# Fitting an antibody to a bacterial TGS domain

The surface this antibody covers is made of the target's last strand and C-terminal tail, a neighbouring strand and a short helical stretch, where hydrophobic side chains lie among charged ones. The target is a bacterial TGS domain-containing protein, and the binder is an Fv, the paired variable domains of a heavy and a light chain. Nothing here has been tested at the bench: the structures and all effects on binding are computed.

The target sequence: MTGTGPRYSTGLGLGEGALPRFVRAAHHLLGLRTFFTTGEKESRAWTFRAGSSAPECAGRIHTDFQRGFIRAETIRWDVLLDEGSWVRARESGLVRSEGKDYRPEDGDVMEFLFNV

The starting antibody: VH: EVQLVESGGGLVQPGGSLRLSCAASGFTFSDYVMHWVRQAPGKGLEWVASINPGNGDTSYADSVKGRFTISADTSKNTAYLQMNSLRAEDTAVYYCARQTYGSITRPGYGLDYWGQGTLVTVSS VL: DIQMTQSPSSLSASVGDRVTITCRASQSIDDELAWYQQKPGKAPKLLIYSASSLQSGVPSRFSGSRSGTDFTLTISSLQPEDFATYYCQQRYSDPWTFGQGTKVEIK

Predicted structure:
């Protein structure tokens, strides 16, 4: 698996570890929230307005993801860290499958499934 | 098990019409883009049309625009290809195929399941 | 439209040979290319997606690689069941064009 494709590789790239603490505080005060995407080679953080739907959040990455949204596999960042990997988290039944009406929360780690 | 079964092929005169069906089973139909791909006798594969049953988006090859219409009925898990104003060069085996859905970690797509094909012969 | 040019048009090889087939895109398509195998009278079968990812159930002797707009399908040790016609298809944008095919014959 080569990770994310070049045409869909956008957003703020982060190394290992959590979102910087001062970004969290400022974002929260402004009604902004952060979700994460993670691949084999990198994790990324994406800013969204509180109350956005899962398809709208997918659209932060690329409009194709919003248009072709199917569902989002979702887990809290701290739960994922405790499990150590997506594979382990799925085996433990901790990854949720969220549909079009889901409102992502601050700290959600999401993998969007889409078809275009 | 995933199955795609085409039907509706046959012999038709130039200028005529046919409707092909692709009955799908074994998967959530509205999650997958469906394609028609044709292959003229002894020739290569040619993409014809696609539909996303979940949002209704369609796309067509230039060679068939204005003559062919792809549609889907999610209540019947079936995709259709209405072919009008048929020409001799439309003679081919018509396959329906399912496009895999993607994610950020797997954005590329392939046609992972294909039907057996149905033959359309346009003969003057 | 994105044109996909396959080479060679046909080849003959012996069981055990390493076989390579190339496909060139007329523009950048990133890694969005699929490879299919088709045997006579049968529907195509997906082998490789995203240029280099092996489809489930496909033998590991098949591999794909990319260099710029050139894509390669390799069969590391040809088997009798591998005689077939192979097609590439770009998955970057509609129309979703195929290469013209490469026929692989066993000597």
């Amino acid at each position: 698996m080569t990770g994310t494709g070049p045409r869909y590789s956008t957003g703020l790239g982060l190394g290992e570890g959590a979102l910087p603490r001062f970004v969290r505080a400022a974002h929260h005060l402004l009604g902004l929230r952060t979700f994460f995407t993670t691949g084999e080679k990198e994790s990324r953080a994406w800013t969204f307005r509180a109350g956005s739907s899962a398809p709208e959040c997918a659209g932060r990455i690329h409009t194709d993801f919003q248009r072709g949204f199917i569902r989002a596999e979702t887990i809290r960042w701290d739960v994922l860290l405790d499990e150590g990997s997506w594979v382990r988290a799925r085996e433990s039944g901790l990854v949720r499958s969220e549909g079009k009406d889901y409102r992502p929360e601050d700290g959600d780690v999401m993998e969007f499934l889409f078809n275009v | 098990e995933v199955q795609l079964v085409e039907s509706g092929g046959g012999l038709v005169q130039p200028g005529g019409s046919l409707r092909l069906s692709c009955a799908a089973s074994g998967f959530t139909f509205s999650d997958y883009v469906m394609h028609w791909v044709r292959q003229a006798p002894g020739k290569g594969l040619e993409w014809v049309a696609s539909i996303n049953p979940g949002n209704g988006d369609t796309s067509y090859a230039d060679s068939v625009k204005g003559r062919f219409t792809i549609s889907a009925d999610t209540s019947k898990n079936t995709a259709y290809l209405q072919m009008n104003s048929l020409r001799a060069e439309d003679t081919a085996v018509y396959y329906c195929a399912r496009q895999t859905y993607g994610s950020i970690t797997r954005p590329g797509y392939g046609l992972d399941y294909w039907g057996q094909g149905t033959l359309v012969t346009v003969s003057s | 439209d994105i044109q996909m040019t396959q080479s060679p048009s046909s080849l003959s090889a012996s069981v055990g040979d390493r076989v390579t087939i190339t496909c060139r895109a007329s523009q950048s398509i990133d890694d969005e290319l699929a490879w299919y195998q088709q045997k006579p009278g049968k529907a195509p079968k997906l082998l490789i997606y995203s240029a280099s990812s092996l489809q489930s159930g496909v033998p590991s002797r098949f591999s794909g690689s990319r260099s710029g707009t050139d894509f390669t399908l390799t069969i590391s040790s040809l088997q009798p069941e591998d005689f077939a016609t192979y097609y590439c298809q770009q998955r970057y944008s509609d129309p979703w064009t195929f290469g013209q095919g490469t026929k692989v014959e066993i000597k």

Residues are numbered sequentially along each chain, not by an antibody scheme. Each mutant is built on, and compared with, the best design so far, called the template.

1. Do heavy-chain D57P and Y101N together improve, impair or maintain binding? Asp57 forms a salt bridge with the target's Arg67, while Tyr101 lies against its Ile70, Leu113 and Asn115 and hydrogen-bonds to Arg71. The pair is predicted to impair binding severely. No reliable pose emerges, but proline cannot supply the charge, nor asparagine the broad ring, so either change could be responsible.

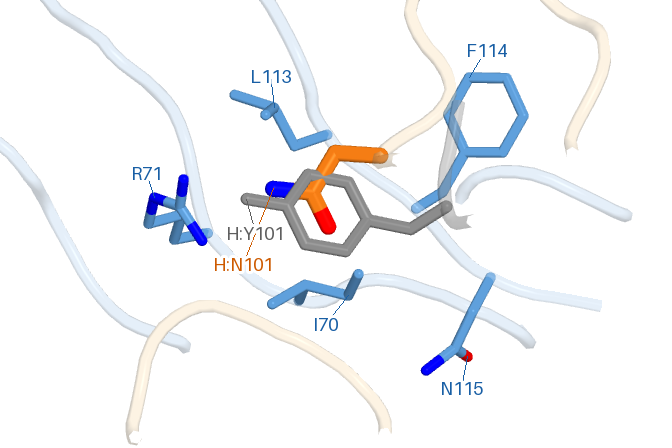
Heavy-chain Y101N near the target's Ile70, Arg71, Leu113 and Asn115, with the old side chain gray, the new one orange and target residues blue. In every panel, a dashed line is a polar contact in that particular model; the text goes by what most predictions agree on, which may be fewer bonds.

2. If the antibody carried heavy-chain Y32L, would it bind more strongly? Tyr32, in CDR-H1, only grazes the target's Asn115. No, predicted binding weakens sharply, and the mutant finds no convincing placement. So faint a contact does not explain this; perhaps the ring supports the loop that carries heavy-chain Asp31 and Val33.

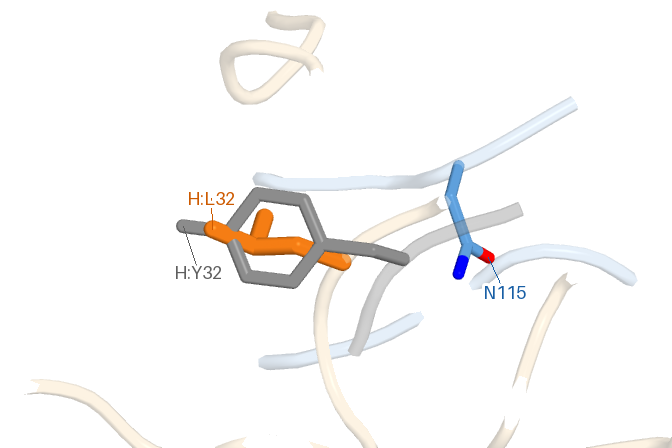
Heavy-chain Y32L beside the target's Asn115.

3. Is heavy-chain Y101H a better binder than the template? This exchanges the CDR-H3 tyrosine that spans the target's Ile70, Arg71, Leu113 and Asn115 for another aromatic residue. No, it is predicted to bind worse. Its pose is uncertain, but histidine is shorter and more polar, and probably cannot both cover the hydrophobic patch and reach the arginine.

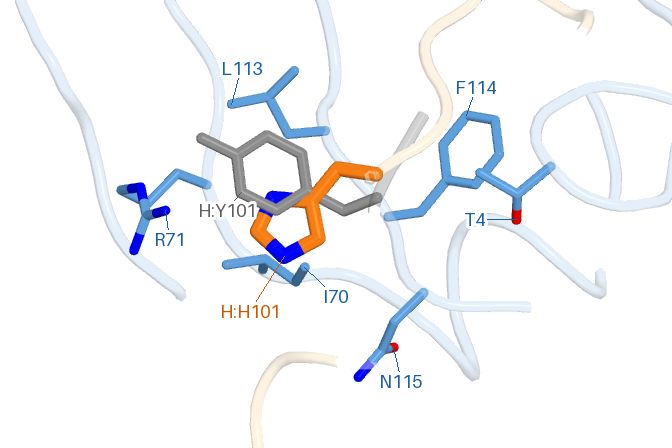
Heavy-chain Y101H with the target's Ile70, Arg71, Leu113 and Asn115.

4. Does heavy-chain G102L gain affinity? Gly102 pairs with the target's Phe114 through a backbone-to-backbone hydrogen bond. No, computed affinity falls steeply, and no dependable pose remains. Glycine may allow a loop shape or a close approach that a bulky side chain makes costly.

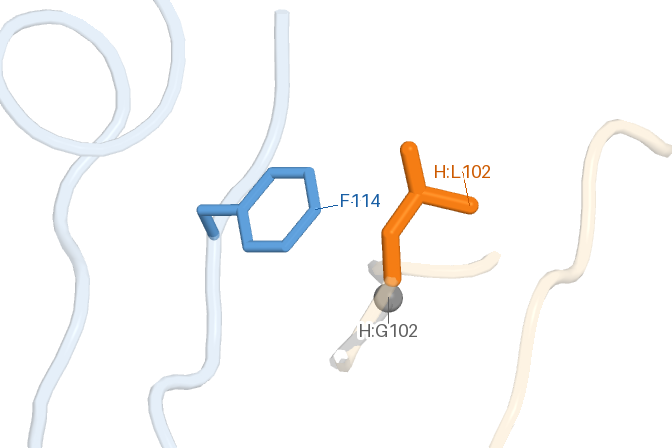
Heavy-chain G102L next to the target's Phe114.

5. Would a mutant with heavy-chain D31G and P107A beat the template? Asp31 rests on the target's Ile70, forms a salt bridge with Arg71 and uses its backbone to bond to Asn115; Pro107 has no lasting contact. Probably not: it is predicted to fall far short, with no settled pose. Losing the salt bridge is a plausible cause, though both changes could also loosen their loops.

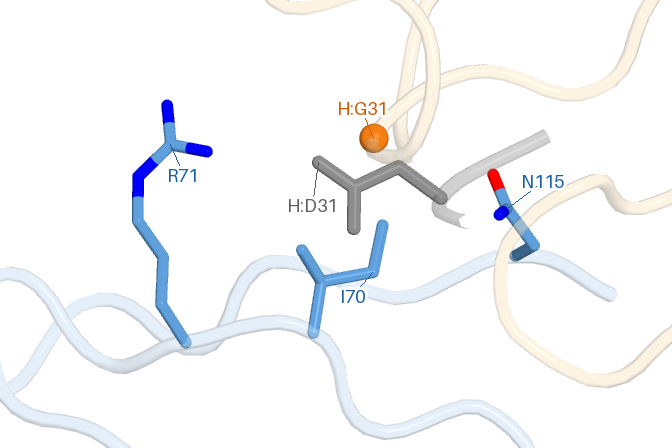
Heavy-chain D31G among the target's Ile70, Arg71 and Asn115.

6. How do heavy-chain N55E and light-chain Y92E alter the interaction? Asn55 hydrogen-bonds to the backbone of the target's Arg67, and Tyr92 makes no consistent contact. The modelled interaction is greatly diminished, and the antibody cannot be placed with confidence. Asparagine can donate a hydrogen bond to a backbone carbonyl and glutamate cannot, which may matter, although the light-chain change could share the blame.

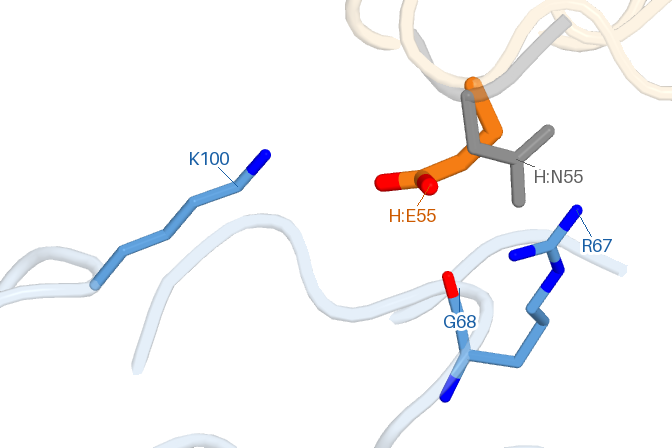
Heavy-chain N55E, laid onto the earlier design's pose, near the target's Arg67, Gly68 and Lys100.

7. Do heavy-chain N52R and D57F help, hurt or leave binding alone? In CDR-H2, Asn52 bonds to the backbone of the target's Asn115, and Asp57 pairs with its Arg67. They likely hurt a great deal, and the prediction offers no trustworthy pose. Removing an acid and adding a long cation probably suits this arginine-bearing surface poorly.

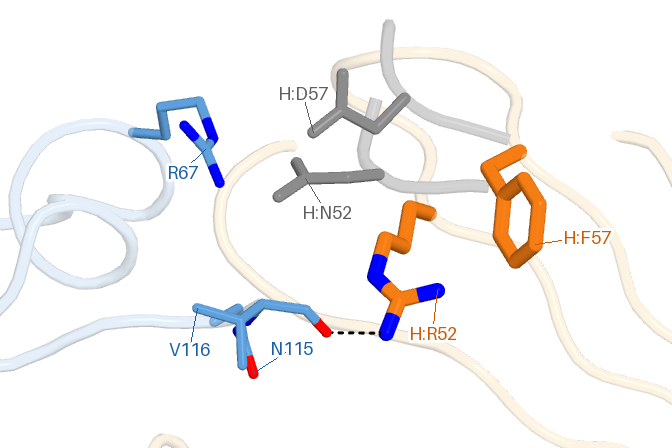
Heavy-chain N52R and D57F with the target's Arg67, Asn115 and Val116.

8. With heavy-chain T100N, would binding get stronger? Thr100, in CDR-H3, just brushes the target's Asn115. Yes, it is predicted to get stronger, and this mutant becomes the template. Asn100 also hardly touches that residue, so contacts do not account for the gain. Replacing a beta-branched side chain may help the loop adopt its bound shape.

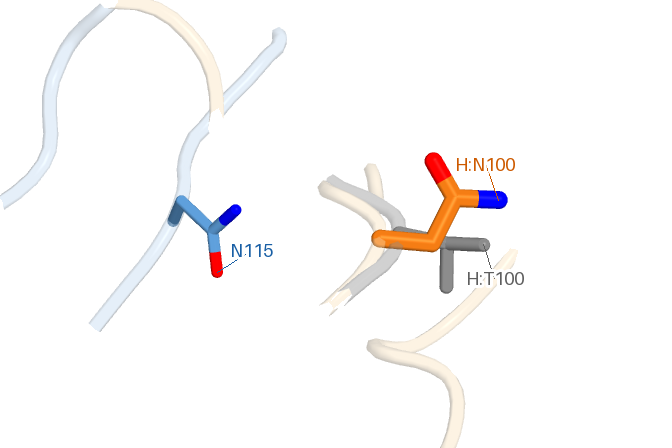
Heavy-chain T100N beside the target's Asn115.

9. Does heavy-chain P107N make a better binder? Pro107 sits in CDR-H3 without a regular partner on the target. No, the prediction is about equal, so the template keeps proline. Asn107 leans on the target's Gly3 and hydrogen-bonds to its backbone, but that may only offset the loss of proline's rigidity.

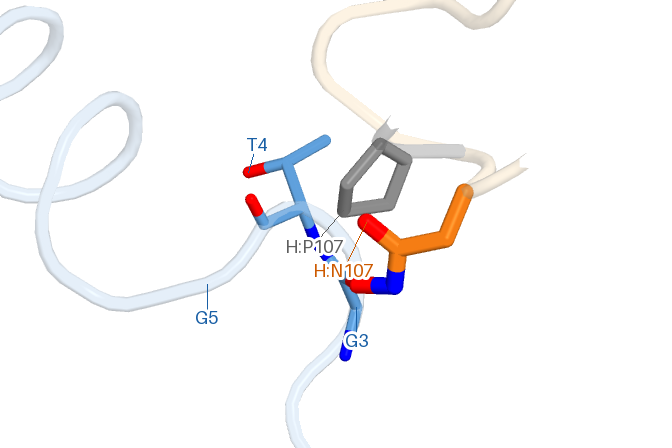
Heavy-chain P107N near the target's Gly3, Thr4 and Gly5, with the old binder laid onto the new pose.

10. Are heavy-chain Y109F and light-chain D30Y a gain in affinity? Tyr109 lay against the target's Phe114 and Val116 in the starting design, but in the current template neither it nor Asp30 holds a contact. Yes, predicted affinity improves, and both changes join the template. Phe109 nestles against the target's Phe114, Asn115 and Val116, while Tyr30 makes no stable contact. Dropping the hydroxyl may suit this largely hydrophobic spot, though the two changes are not tested separately.

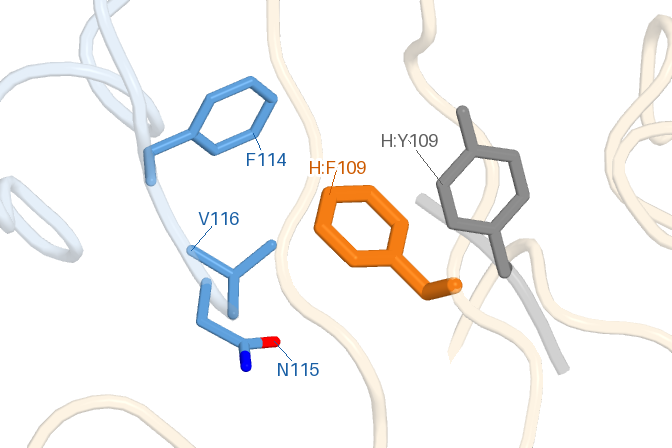
Heavy-chain Y109F with the target's Phe114, Asn115 and Val116.

11. Were heavy-chain N55D built, would it outdo the template? Asn55 still bonds to the backbone of the target's Arg67. Probably not; it is expected to trail by a wide margin. Asp55 scarcely reaches Arg67, and new contacts elsewhere, heavy-chain Ile104 with the target's Tyr8 and light-chain Arg66 with its Gly3, do not compensate. An acid near an arginine looks attractive, but this position seems to need a hydrogen-bond donor, consistent with mutant 6.

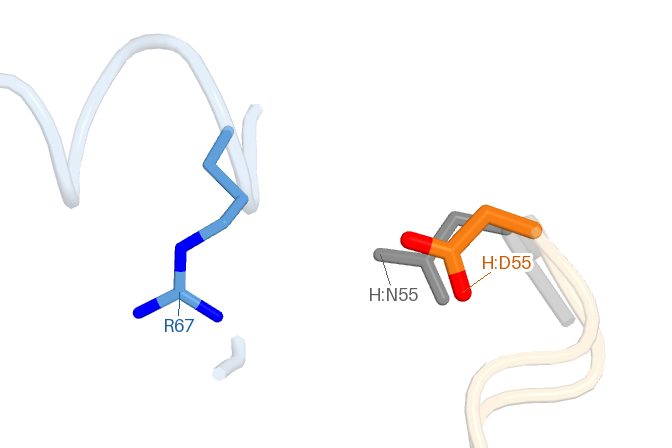
Heavy-chain N55D beside the target's Arg67, with the old binder laid onto the new pose.

12. What do heavy-chain Y101T and G102V do to the interaction? Tyr101 covers the target's Ile70, Leu113 and Asn115 and bonds to Arg71, while Gly102 pairs with the Phe114 backbone. The computed interaction is much weaker, with no credible pose. Two beta-branched residues in place of a ring and a glycine probably cost both packing and loop freedom.

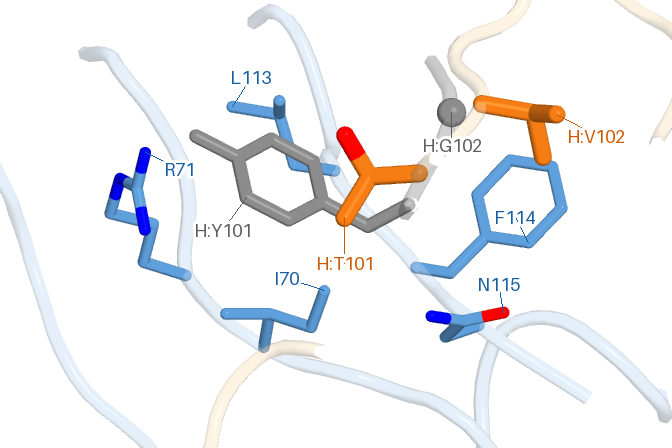
Heavy-chain Y101T and G102V with the target's Ile70, Arg71, Leu113, Phe114 and Asn115.

13. Will heavy-chain D57S and I104D raise, lower or preserve binding? Asp57 holds the salt bridge to the target's Arg67, and Ile104 sits on its helical Phe65. They are predicted to lower it substantially. Ser57 is almost out of touch with Arg67. Asp104 contacts the target's Ile61, Phe65 and Phe112 and hydrogen-bonds to the Phe112 backbone, but burying a charge among hydrophobic groups is likely expensive, on top of the lost salt bridge.

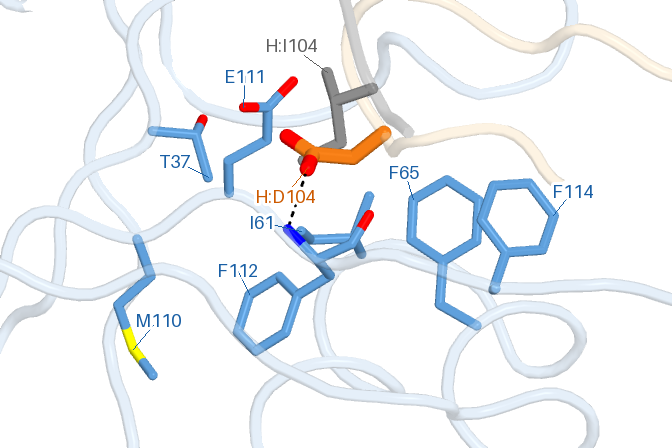
Heavy-chain I104D among the target's Ile61, Phe65, Phe112 and Phe114.

14. If the antibody carried heavy-chain G110W and light-chain E32W, would it hold the target more tightly? Neither Gly110 in CDR-H3 nor Glu32 in CDR-L1 keeps a contact with it. Yes, predicted binding strengthens, and both changes enter the template. The pose shifts, and light-chain Trp32 lies against the target's Thr4 and Arg7. Heavy-chain Arg106 gains contact with the target's Leu113, and Phe109 with its Thr4. The broad light-chain ring may give the N-terminal segment a surface to rest on; heavy-chain Trp110 has no firm target contact but could help by shaping its loop.

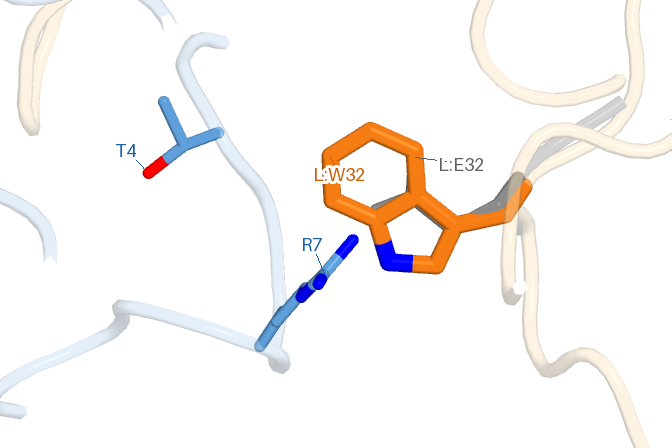
Light-chain E32W with the target's Thr4 and Arg7, with the old binder laid onto the new pose.

15. Is the mutant with heavy-chain N52H and G102L the better binder? Asn52 and Gly102 bond to the backbone of the target's Asn115 and Phe114, respectively. No, it is predicted to be far worse. Both bonds survive, His52 packs against Asn115, and Leu102 reaches the target's Thr4, Tyr8 and Phe114. Nearby contacts rearrange, however, and heavy-chain Arg106 and Phe109 lose those they just gained. As in mutant 4, leucine may strain the loop, though the histidine could also contribute.

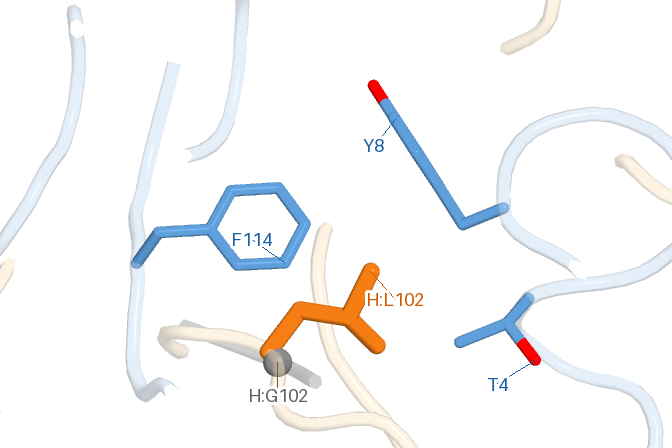
Heavy-chain G102L with the target's Thr4, Tyr8 and Phe114.

16. Do heavy-chain V33M and light-chain Y92G increase affinity? Val33 touches the target's Asn115, and the backbone of Tyr92 now bonds to its Arg7. No, modelled affinity drops heavily. Met33 extends to the target's Val116, but Gly92 loses hold of Arg7 and the pose moves. Despite new contacts elsewhere, heavy-chain Thr105 gives up its bond to the target's Glu111, and Arg106 its salt bridge to Glu73. A longer side chain or a looser light-chain loop could each disturb the fit.

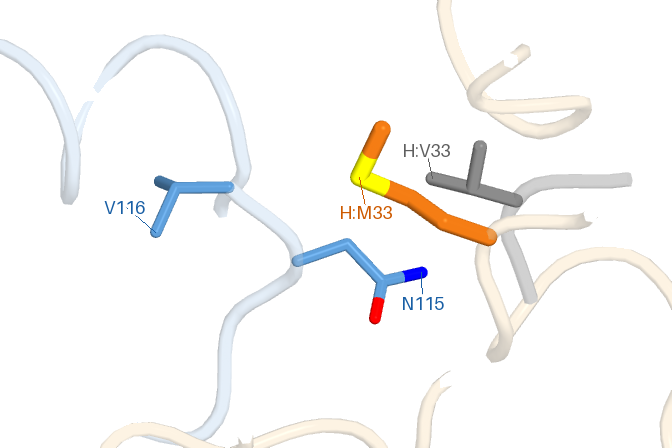
Heavy-chain V33M beside the target's Asn115 and Val116.

17. Would heavy-chain Y101L with light-chain S53N surpass the template? Tyr101 retains its contacts with the target's Ile70, Arg71, Leu113 and Asn115, while Ser53 has none that persist. Probably not; the prediction puts it far behind, without a well-defined pose. Leucine is hydrophobic but lacks the flat ring and hydroxyl, which is the likelier cause, although the light-chain change is not ruled out.

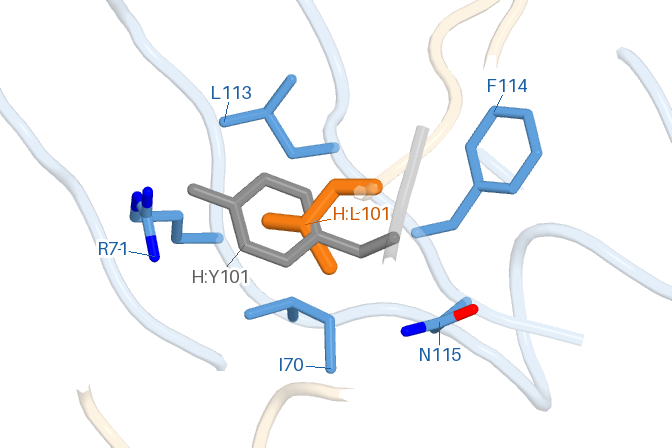
Heavy-chain Y101L with the target's Ile70, Arg71, Leu113 and Asn115.

The best design is mutant 14, carrying heavy-chain T100N, Y109F and G110W with light-chain D30Y and E32W. It is predicted to bind far better than the starting antibody, though its modelled interface is only moderately certain.

Its sequence: VH: EVQLVESGGGLVQPGGSLRLSCAASGFTFSDYVMHWVRQAPGKGLEWVASINPGNGDTSYADSVKGRFTISADTSKNTAYLQMNSLRAEDTAVYYCARQNYGSITRPGFWLDYWGQGTLVTVSS VL: DIQMTQSPSSLSASVGDRVTITCRASQSIYDWLAWYQQKPGKAPKLLIYSASSLQSGVPSRFSGSRSGTDFTLTISSLQPEDFATYYCQQRYSDPWTFGQGTKVEIK

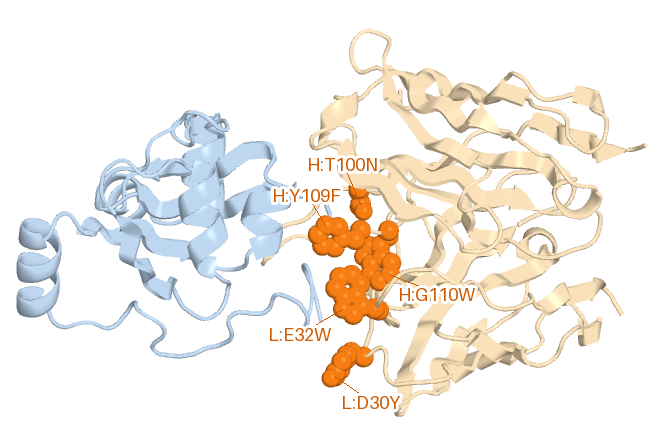
The final complex, with the target pale blue, the antibody pale orange and side chains that differ from the start as orange spheres.

So what does this target want? The predictions favor a close grip on its C-terminal end, where Asn115 is surrounded by heavy-chain Asp31, Val33, Asn52, Gln99 and Asn100. In the heavy chain, they favor tyrosine at 101 to cover the target's Ile70 and Leu113 and reach Arg71, glycine at 102 against the Phe114 backbone, and hydrophobic side chains at 104 and 109 for Phe65 and Phe114. Heavy-chain acids at 31 and 57 answer the target's Arg71 and Arg67, while position 55 prefers a neutral hydrogen-bond donor. Heavy-chain Ser103, Thr105 and Arg106 meet the target's Glu111, with Arg106 also reaching Glu73, and light-chain Trp32 adds an aromatic face for Thr4 and Arg7.

The predictions discourage shrinking heavy-chain Tyr101, adding bulk at Gly102 or swapping Tyr32 for leucine. They also argue against acids at heavy-chain 55 or 104 and against removing those at 31 or 57, although several of these lessons rest on paired changes. Extra contacts alone are a poor guide: what the predictions favor is added packing that leaves the existing hydrogen bonds and salt bridges in place.